# A nanobody against a putative Se/S carrier domain

The surface our nanobody covers is made of a helix, the loop that follows it, and neighbouring strands, with hydrophobic patches set among charged side chains. It belongs to a putative Se/S carrier protein-like domain-containing protein from Eubacteriales, and our sequence may be just one domain of that protein.

The target: MKKTVFVFGTLTYTQRGREALRRRGILTKIIRTPVQYRNGSCGYSLLVINRVDESVEILRAMNIPVQGVYPADLE

The starting nanobody: QVQLVESGGGVVQPGRSLRLSCAASGSTFGTVLMGWYRQAPGKQRELVASINAINGEINYADSVKGRFTISRDNSKNTMYLQMNSLKPEDTAVYYCYAYVLGNGGRRGWLLDKYWGQGTQVTVSS

Folding the sequences together gives this model.
């Protein structure tokens, strides 16, 4: 199963993103942004395992800023 | 930003095939998700197929599984929908779409959604 990392600039945006997804039944994990995806700042990310299509639309619709979207093979 | 242009629609007999193309131009490097919707007369717009541009995962609507194939040619910045074994129920306007991260900023980027103009597919005997 391929995983997707949504990188956020603040914990607030990350938590808002997770809650918006949770309300739609999409469970995610908050992680520290992997070092290779950081852009010189402390950041937080959501690890999304499935239903990425729905997750993208929810984040768009809720106007939650994202710093990047990357593949993940995190363990 | 991003412009999406569909082509390949037309009128065909049941059981035949069509291939739709969606050419993307502009600032497309930040594409996260892309795919196809369709809207038949008197019906709501429905998802047909999608590609996660980040990890390559593909999803299909149940009604088209096994008959339609979505694919992407990154060298041509073009997405395709191969539609085999077409049925009258597939008659609709087909729209390509994409979600793209906008230009970078200190606060992050909002996801933007783009639509093409649509291409008509008519399946009739």
């Amino acid at each position: 199963m391929k995983k997707t990392v949504f990188v956020f600039g603040t914990l607030t945006y990350t938590q808002r993103g997770r809650e918006a997804l949770r309300r739609r039944g999409i469970l995610t994990k908050i992680i520290r942004t992997p070092v290779q995806y950081r852009n010189g700042s402390c950041g937080y990310s959501l690890l999304v395992i499935n239903r990425v299509d729905e997750s993208v639309e929810i984040l768009r619709a809720m106007n939650i800023p994202v710093q990047g979207v990357y593949p993940a093979d995190l363990e | 930003q991003v412009q999406l242009v569909e082509s390949g629609g037309g009128v065909v007999q049941p059981g035949r095939s069509l291939r739709l193309s969606c050419a993307a131009s502009g600032s497309t490097f930040g594409t996260v998700l892309m795919g196809w919707y369709r809207q038949a007369p008197g019906k709501q717009r429905e998802l047909v197929a999608s590609i996660n541009a980040i990890n390559g995962e593909i999803n299909y609507a149940d009604s088209v599984k096994g008959r339609f194939t979505i694919s992407r040619d990154n060298s041509k910045n073009t997405m395709y929908l191969q539609m085999n074994s077409l049925k009258p129920e597939d008659t609709a306007v087909y729209y390509c779409y994409a979600y793209v991260l906008g230009n970078g900023g200190r606060r992050g980027w909002l996801l933007d959604k783009y639509w093409g103009q649509g291409t008509q597919v008519t399946v009739s005997s």

Numbering runs sequentially along each chain, not by an antibody scheme. Every structure and binding change we discuss is computed, and none is measured in the lab.

At the start, CDR1 touches the target's helix at Asp53 and Val56, and a strand at Val69. CDR2 reaches target Lys2, Thr4, Asp53 and Val69 to Pro71. CDR3 runs from the helix across the loop to target Val66, Gln67 and Gly68. Mutations are always in the binder, and we compare each design with the best so far, which we call the reference.

## Leu101Phe

We begin in CDR3, where Leu101 rests against target Val66 and Gly68. With phenylalanine, computed binding goes down sharply. No reliable pose emerges, so we have no new contacts to inspect. A rigid ring may fit this strand less well than a branched aliphatic chain.

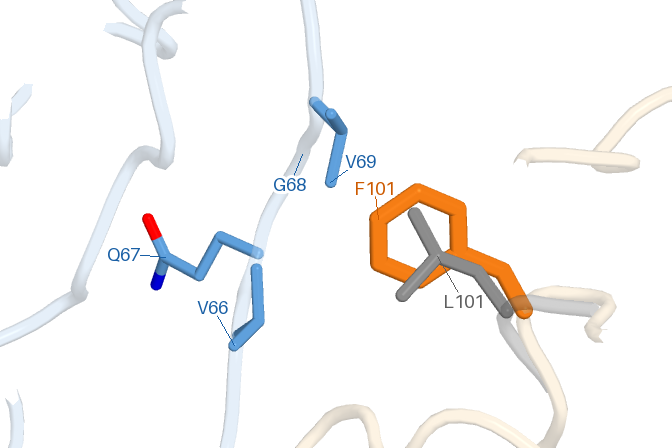
Leu101Phe near target Val66 to Val69, with the old side chain in gray, the new one in orange and target residues in blue. Each close-up shows one of several predicted models, with close polar atoms joined by dashes; the text follows the consensus of the predictions, so the two can differ.

## Leu33Phe and Leu110Thr

Leu33, in CDR1, lies against target Asp53 and Val56, while Leu110, in CDR3, covers target Asn63 and Pro65. This pair is computed to be very unfavorable, and again the binder's position is uncertain. The ring might crowd the helix, or threonine might cover the loop poorly; we cannot separate the two.

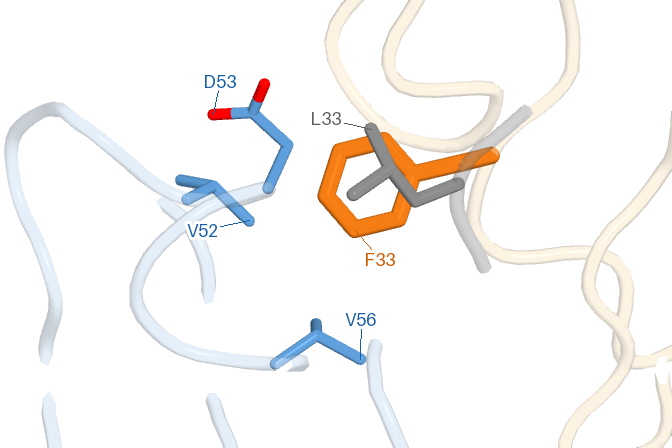
Leu33Phe beside target Val52, Asp53 and Val56.

## Leu33Ile and Arg106Gly

Now the same Leu33 on the helix becomes isoleucine, and CDR3 gives up Arg106, which only grazes target Gln67. The design is predicted to bind more tightly and becomes our reference. Ile33 keeps both target Asp53 and Val56, and Gly106 makes no consistent contact in this model. Isoleucine may fit better, or glycine may relax the loop, but neither mutation is tested alone.

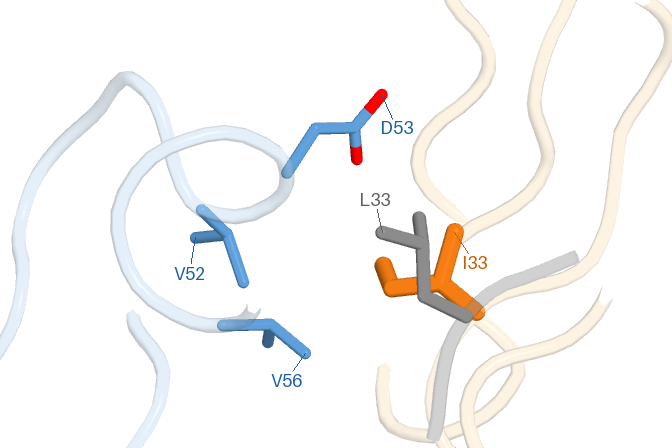
Leu33Ile beside target Val52, Asp53 and Val56.

## Leu111Ile

Leu111, in CDR3, sits on the target's helix at Val56 and Arg60. Isoleucine leaves computed binding essentially unchanged, so the reference stands. Both contacts survive, and binder Leu101 now also reaches target Val69. The site seems to accept either branching pattern.

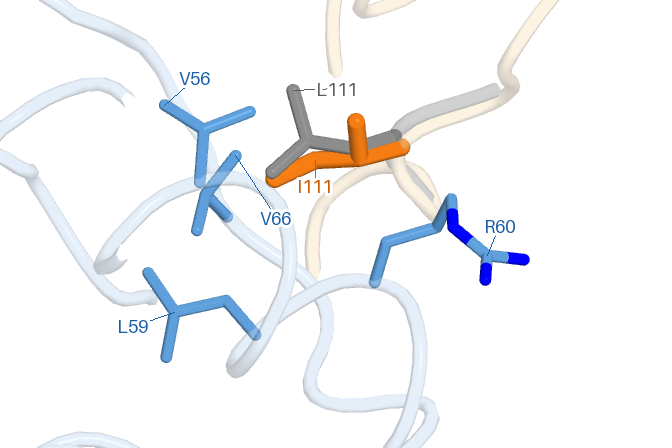
Leu111Ile among target Val56, Leu59, Arg60 and Val66.

## Asn55Thr

In CDR2, Asn55 lies against target Lys2, makes a backbone hydrogen bond with it, and also hydrogen-bonds to target Thr4. With threonine, computed binding goes up, and we carry the mutation forward. Thr55 keeps only the packing against Lys2. Losing hydrogen bonds hardly explains a gain, though perhaps a compact, beta-branched residue suits this turn.

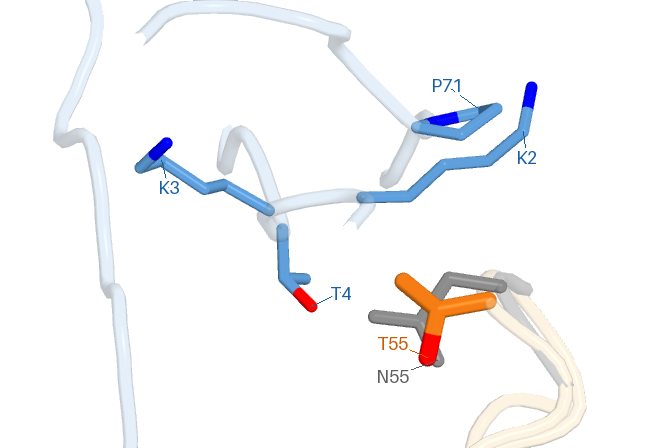
Asn55Thr near target Lys2, Lys3, Thr4 and Pro71.

## Leu111Ile with Thr55 in place

We return to Leu111, still against target Val56 and Arg60, in the new reference. The calculation has no real preference between the two residues, and leucine stays. Isoleucine meets the same two partners, as we might expect from an isomer of similar hydrophobicity.

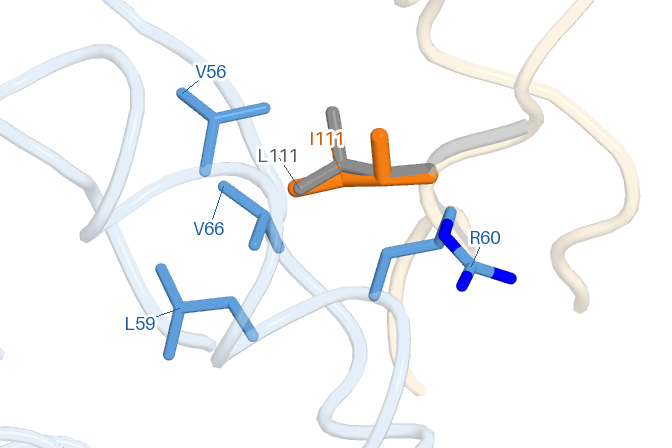
Leu111Ile with target Val56, Leu59, Arg60 and Val66.

## Ser50Ala and Leu111Gly

Ser50, in CDR2, hydrogen-bonds to target Asp53, and Leu111 covers target Val56 and Arg60. Together, the mutations are expected to reduce affinity greatly. The model cannot place this binder with confidence. We have removed both a hydroxyl and a whole hydrophobic side chain from the helix contact, and either loss could be responsible.

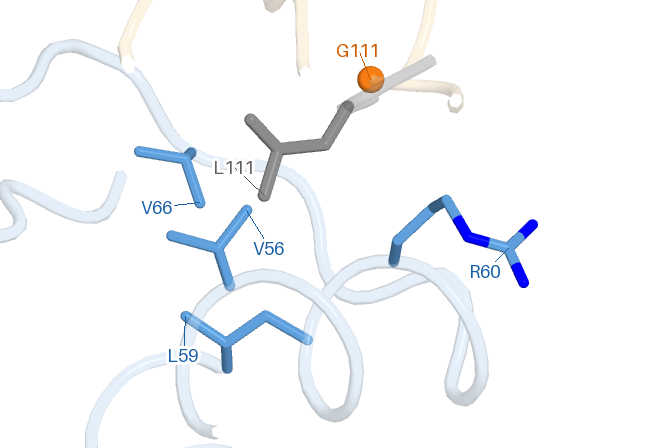
Leu111Gly, laid onto the earlier design's pose, near target Val56, Leu59, Arg60 and Val66.

## Thr55Leu

Thr55 touches just target Lys2. Leucine here is strongly disfavored by the calculation. It reaches further, to target Lys3 and Pro71 as well as Lys2, but a backbone hydrogen bond that the reference makes between binder Gly106 and target Gln67 disappears. The longer side chain may shift the binder's seating. Notice that touching more residues need not help.

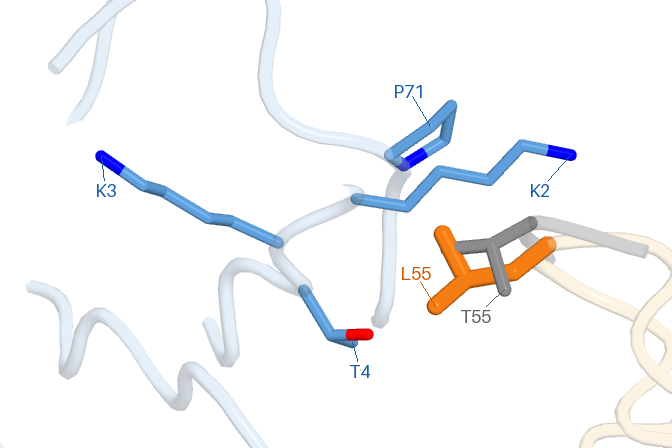
Thr55Leu near target Lys2, Lys3, Thr4 and Pro71.

## Tyr97Ser and Lys113Arg

These two sit at opposite ends of CDR3. Tyr97 brushes target Asp53, and Lys113 brushes target Glu57 and Arg60. The design is predicted to bind more weakly.

Arg113 forms a salt bridge with Glu57, while Ser97 has no stable partner. Binder Ile33 gains target Val52, and binder Leu111 gains a backbone hydrogen bond to Arg60. However, binder Tyr99 loses its hydrogen bond to Glu57, and the Gly106 bond goes too. Arginine may compete for the glutamate, or the missing ring may have supported the loop.

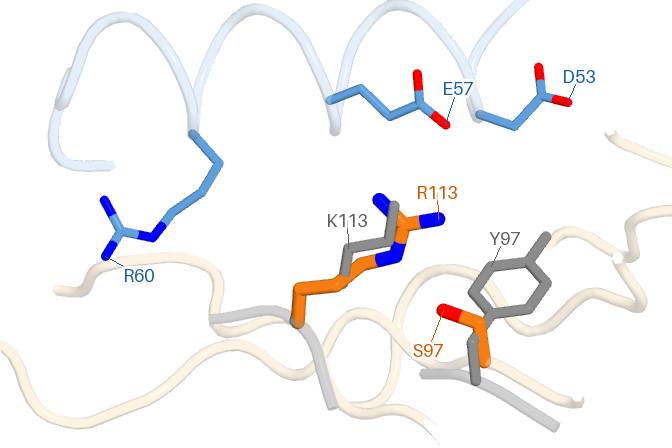
Lys113Arg and Tyr97Ser with target Asp53, Glu57 and Arg60.

## Tyr99Asn

Tyr99, in CDR3, spreads over target Val56, Glu57 and Arg60 and hydrogen-bonds to Glu57. Asparagine is computed to be unfavorable. It keeps the hydrogen bond but packs only against Val56. Binder Ile33 picks up target Val52, and binder Lys113 pairs with Glu57 while coming close to the like charge of Arg60. The ring's broad coverage of the helix probably matters beyond the hydrogen bond.

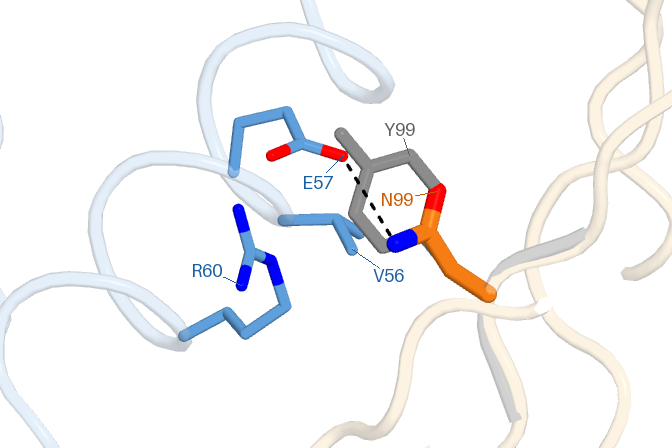
Tyr99Asn beside target Val56, Glu57 and Arg60.

## Arg107Thr

Arg107 extends from CDR3 to target Thr10 and Tyr13. With threonine, computed binding stays about level, and we keep the reference. Thr107 gives up those partners and only skims target Gly9 and Gln67, suggesting that the arginine's contacts contribute little.

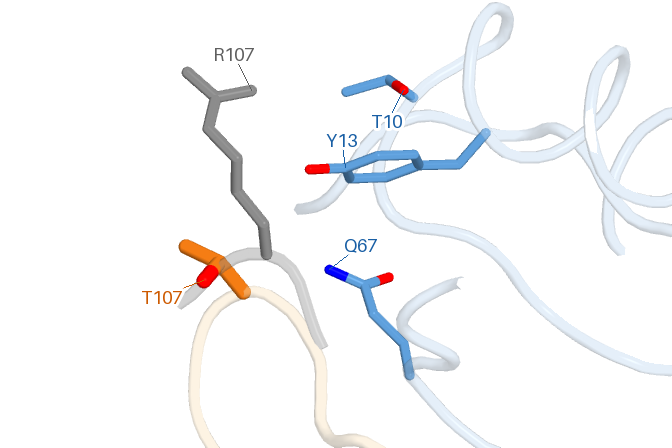
Arg107Thr near target Thr10, Tyr13 and Gln67.

## Ile33Lys and Leu101Gly

Ile33 rests on target Asp53 and Val56, and Leu101 on target Val66 and Gly68. Computed binding goes down steeply for this pair, with no dependable pose. Lysine could in principle pair with Asp53, but it brings a charge next to Val56, while glycine leaves the strand uncovered. Either could account for the result.

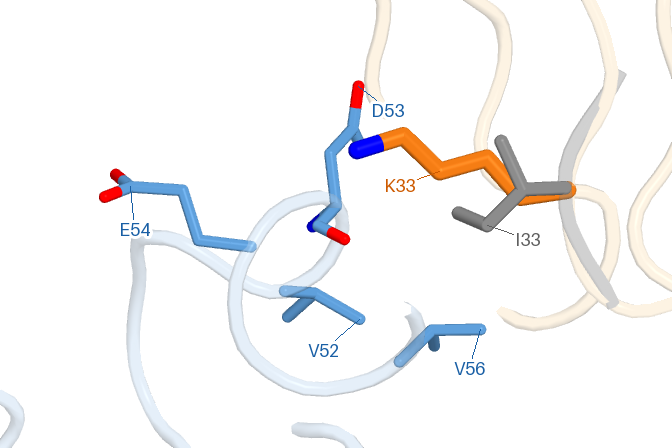
Ile33Lys, laid onto the earlier design's pose, beside target Val52, Asp53, Glu54 and Val56.

## Asn52Leu and Gly108Trp

Asn52, in CDR2, hydrogen-bonds to target Thr4, and Gly108, in CDR3, lightly touches target Pro65, Val66 and Gln67. The calculation disfavors this design by a wide margin.

Leu52 trades the hydrogen bond for contact with target Val52, and Trp108 lies against target Tyr13 and Pro65. Binder Thr55 and Leu111 gain contacts, but binder Tyr99 and Gly106 lose their hydrogen bonds. The added bulk at one or both sites may disturb the polar fit.

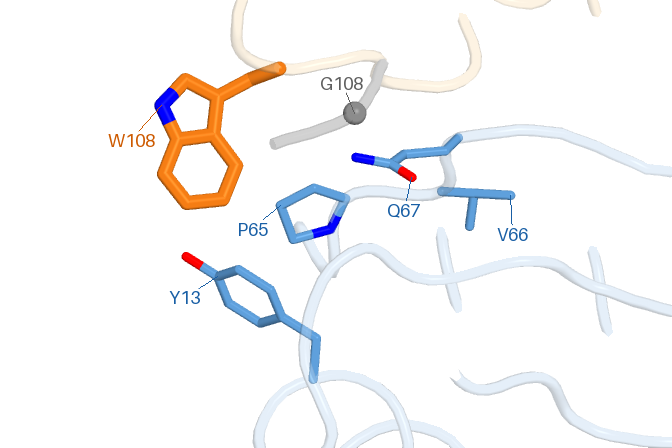
Gly108Trp near target Tyr13, Pro65, Val66 and Gln67.

## Ile54Tyr and Tyr97His

Ile54, in CDR2, covers target Val69, Tyr70 and Pro71, whereas Tyr97 has only a glancing contact with target Asp53. This design is predicted to bind much more weakly. Tyr54 retains only Val69, and His97 has no lasting contact. Binder Thr55 reaches Pro71, and the Gly106 bond is lost. Poorer coverage of the strand is a plausible cause, though histidine may contribute.

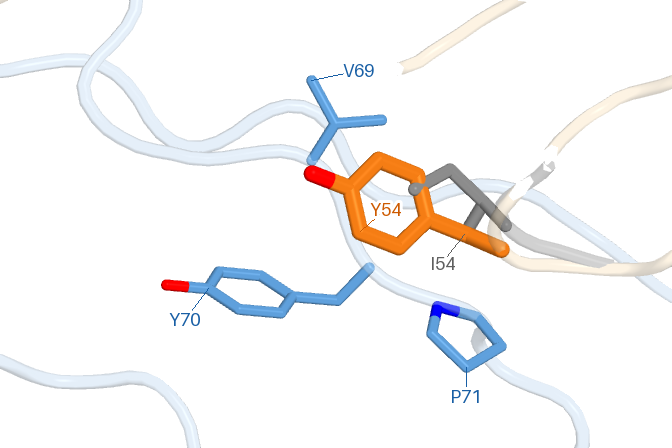
Ile54Tyr beside target Val69, Tyr70 and Pro71.

## Ser50Leu

Here we change only Ser50, which hydrogen-bonds to target Asp53. Leucine is expected to reduce affinity. It presses against the aspartate without being able to bond to it, and binder Gly106 lets go of target Gln67. A carboxylate is probably better served by a small hydroxyl than by a hydrocarbon.

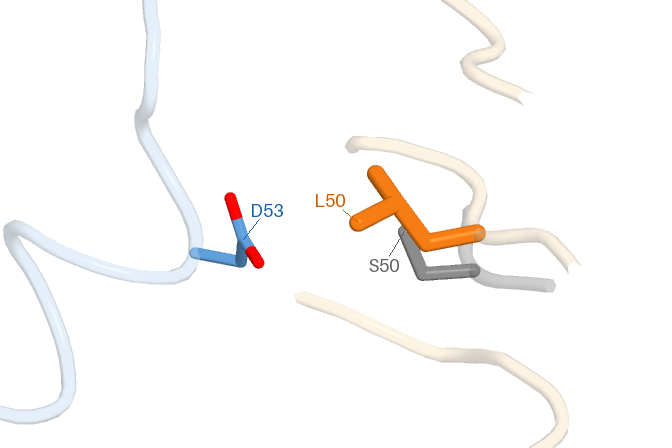
Ser50Leu beside target Asp53.

## Thr55Tyr and Leu110Thr

Thr55 lies against target Lys2, and Leu110 against target Asn63 and Pro65. The combination is computed to be highly unfavorable.

Tyr55 contacts target Lys2 and Pro71 and hydrogen-bonds to the backbone of target Lys3. Thr110 exchanges its loop packing for a backbone bond with target Val66. Binder Asn52 switches from target Thr4 to Asp53, binder Ile54 loses target Tyr70, and binder Tyr99 loses its hydrogen bond, although binder Leu111 gains contacts. The rearrangement fits the idea that position 55 dislikes bulk, but Leu110Thr may share the blame.

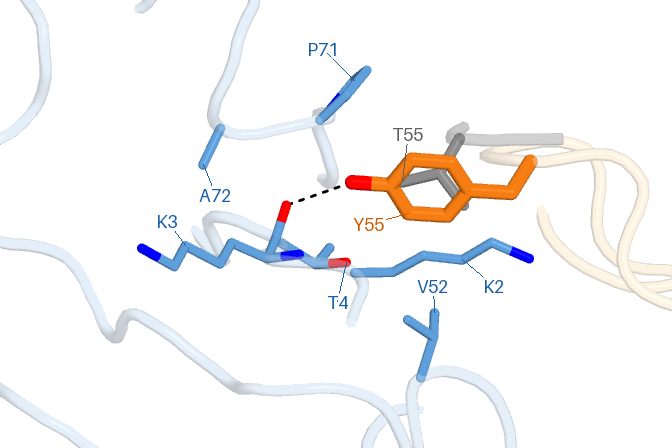
Thr55Tyr near target Lys2, Lys3, Thr4 and Pro71.

## Leu101Phe with Ile33, Thr55 and Gly106 in place

We revisit Leu101, against target Val66 and Gly68, in the current reference. Computed binding goes down, though less severely than in the starting background. This time we have a pose: Phe101 keeps both partners and adds target Val69, while the Gly106 bond to target Gln67 is lost. The ring may hold CDR3 a little away from the strand.

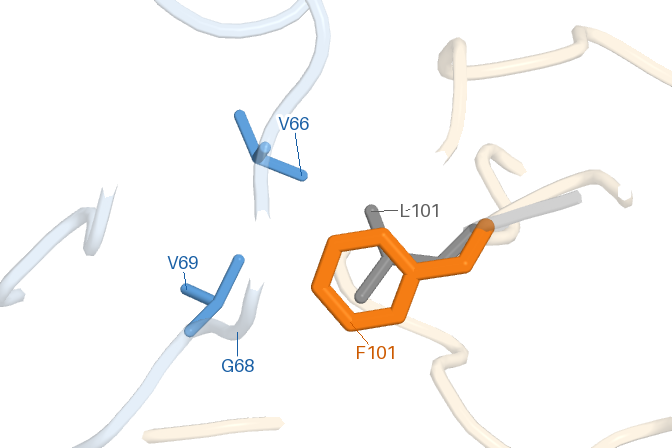
Leu101Phe beside target Val66, Gly68 and Val69.

## Gly102Val and Trp109Gly

Both positions are in CDR3. Gly102 has no regular partner on the target, while Trp109 lies against target Gln67 and makes a backbone-to-backbone hydrogen bond with target Val66. The pair is favored by the calculation and gives us a new reference.

Val102 still has no regular partner. Gly109 keeps the bond to Val66, which needs no side chain, and binder Gly105 gains a backbone-to-backbone bond with Gln67. Removing the indole may let the loop settle along the strand, or valine may shape the loop; the credit belongs to the pair.

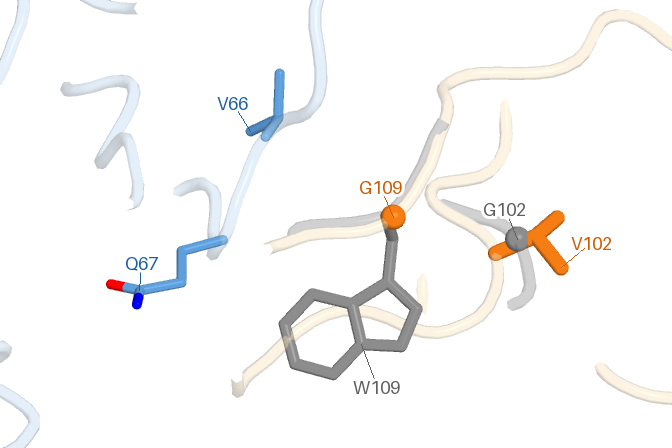
Trp109Gly and Gly102Val with target Val66 and Gln67.

## Val100Ile and Leu111Ile

Val100, in CDR3, makes no persistent target contact, and Leu111 now touches target Val56, Leu59 and Arg60. Predicted affinity hardly moves, so we adopt neither mutation. Ile100 likewise finds no partner, and Ile111 keeps Val56 while exchanging the other two for target Val66. One hydrophobic contact appears about as good as the other.

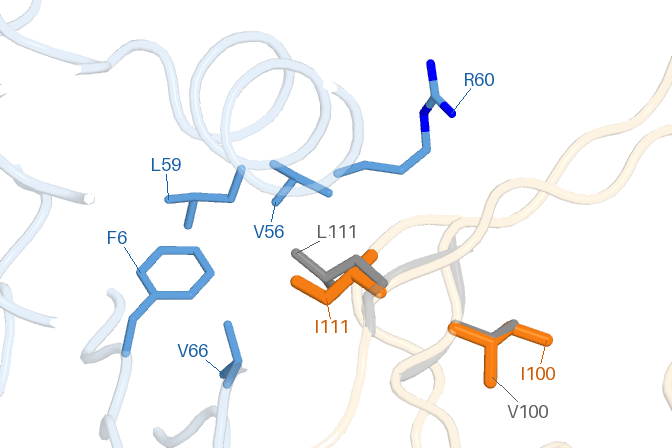
Leu111Ile and Val100Ile with target Phe6, Val56, Leu59, Arg60 and Val66.

## What this target wants from a binder

Our best design carries Leu33Ile, Asn55Thr, Gly102Val, Arg106Gly and Trp109Gly. It is predicted to bind far more tightly than the starting nanobody, with a confidently modelled interface.

Its sequence: QVQLVESGGGVVQPGRSLRLSCAASGSTFGTVIMGWYRQAPGKQRELVASINAITGEINYADSVKGRFTISRDNSKNTMYLQMNSLKPEDTAVYYCYAYVLVNGGGRGGLLDKYWGQGTQVTVSS

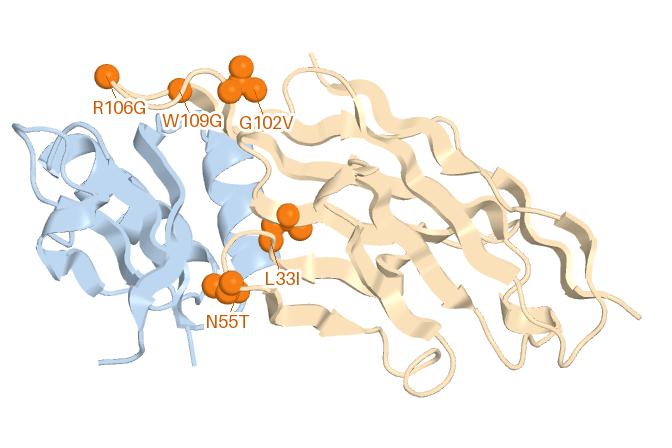
The whole final complex, with the target in pale blue, the binder in pale orange and side chains that differ from the start as orange spheres.

On the target's helix, the predictions favor hydrophobic cover around Val56: isoleucine at binder position 33, a tyrosine at 99 that also bonds to Glu57, and leucine or isoleucine at 111. Target Asp53 is best met by a small polar partner, binder Ser50.

Along the strands, they favor leucine over phenylalanine at binder position 101 and a compact threonine at 55. The best design also keeps binder Val32 and Ile54 on target Val69, binder Asn52 bonded to target Thr4, and binder Leu110 over the target's loop, although none of these is tested alone. Binder glycines 105, 106 and 109 hydrogen-bond through their backbones to target Val66 and Gln67, so this edge seems to want a close-lying main chain.

The predictions argue against bulk at binder positions 50, 55 and 101, against shrinking binder Tyr99, and, less certainly, against stripping away the aliphatic side chains at 101 and 111. Several disfavored designs gain contacts while losing hydrogen bonds elsewhere, so we should judge each mutation by what happens across the whole interface.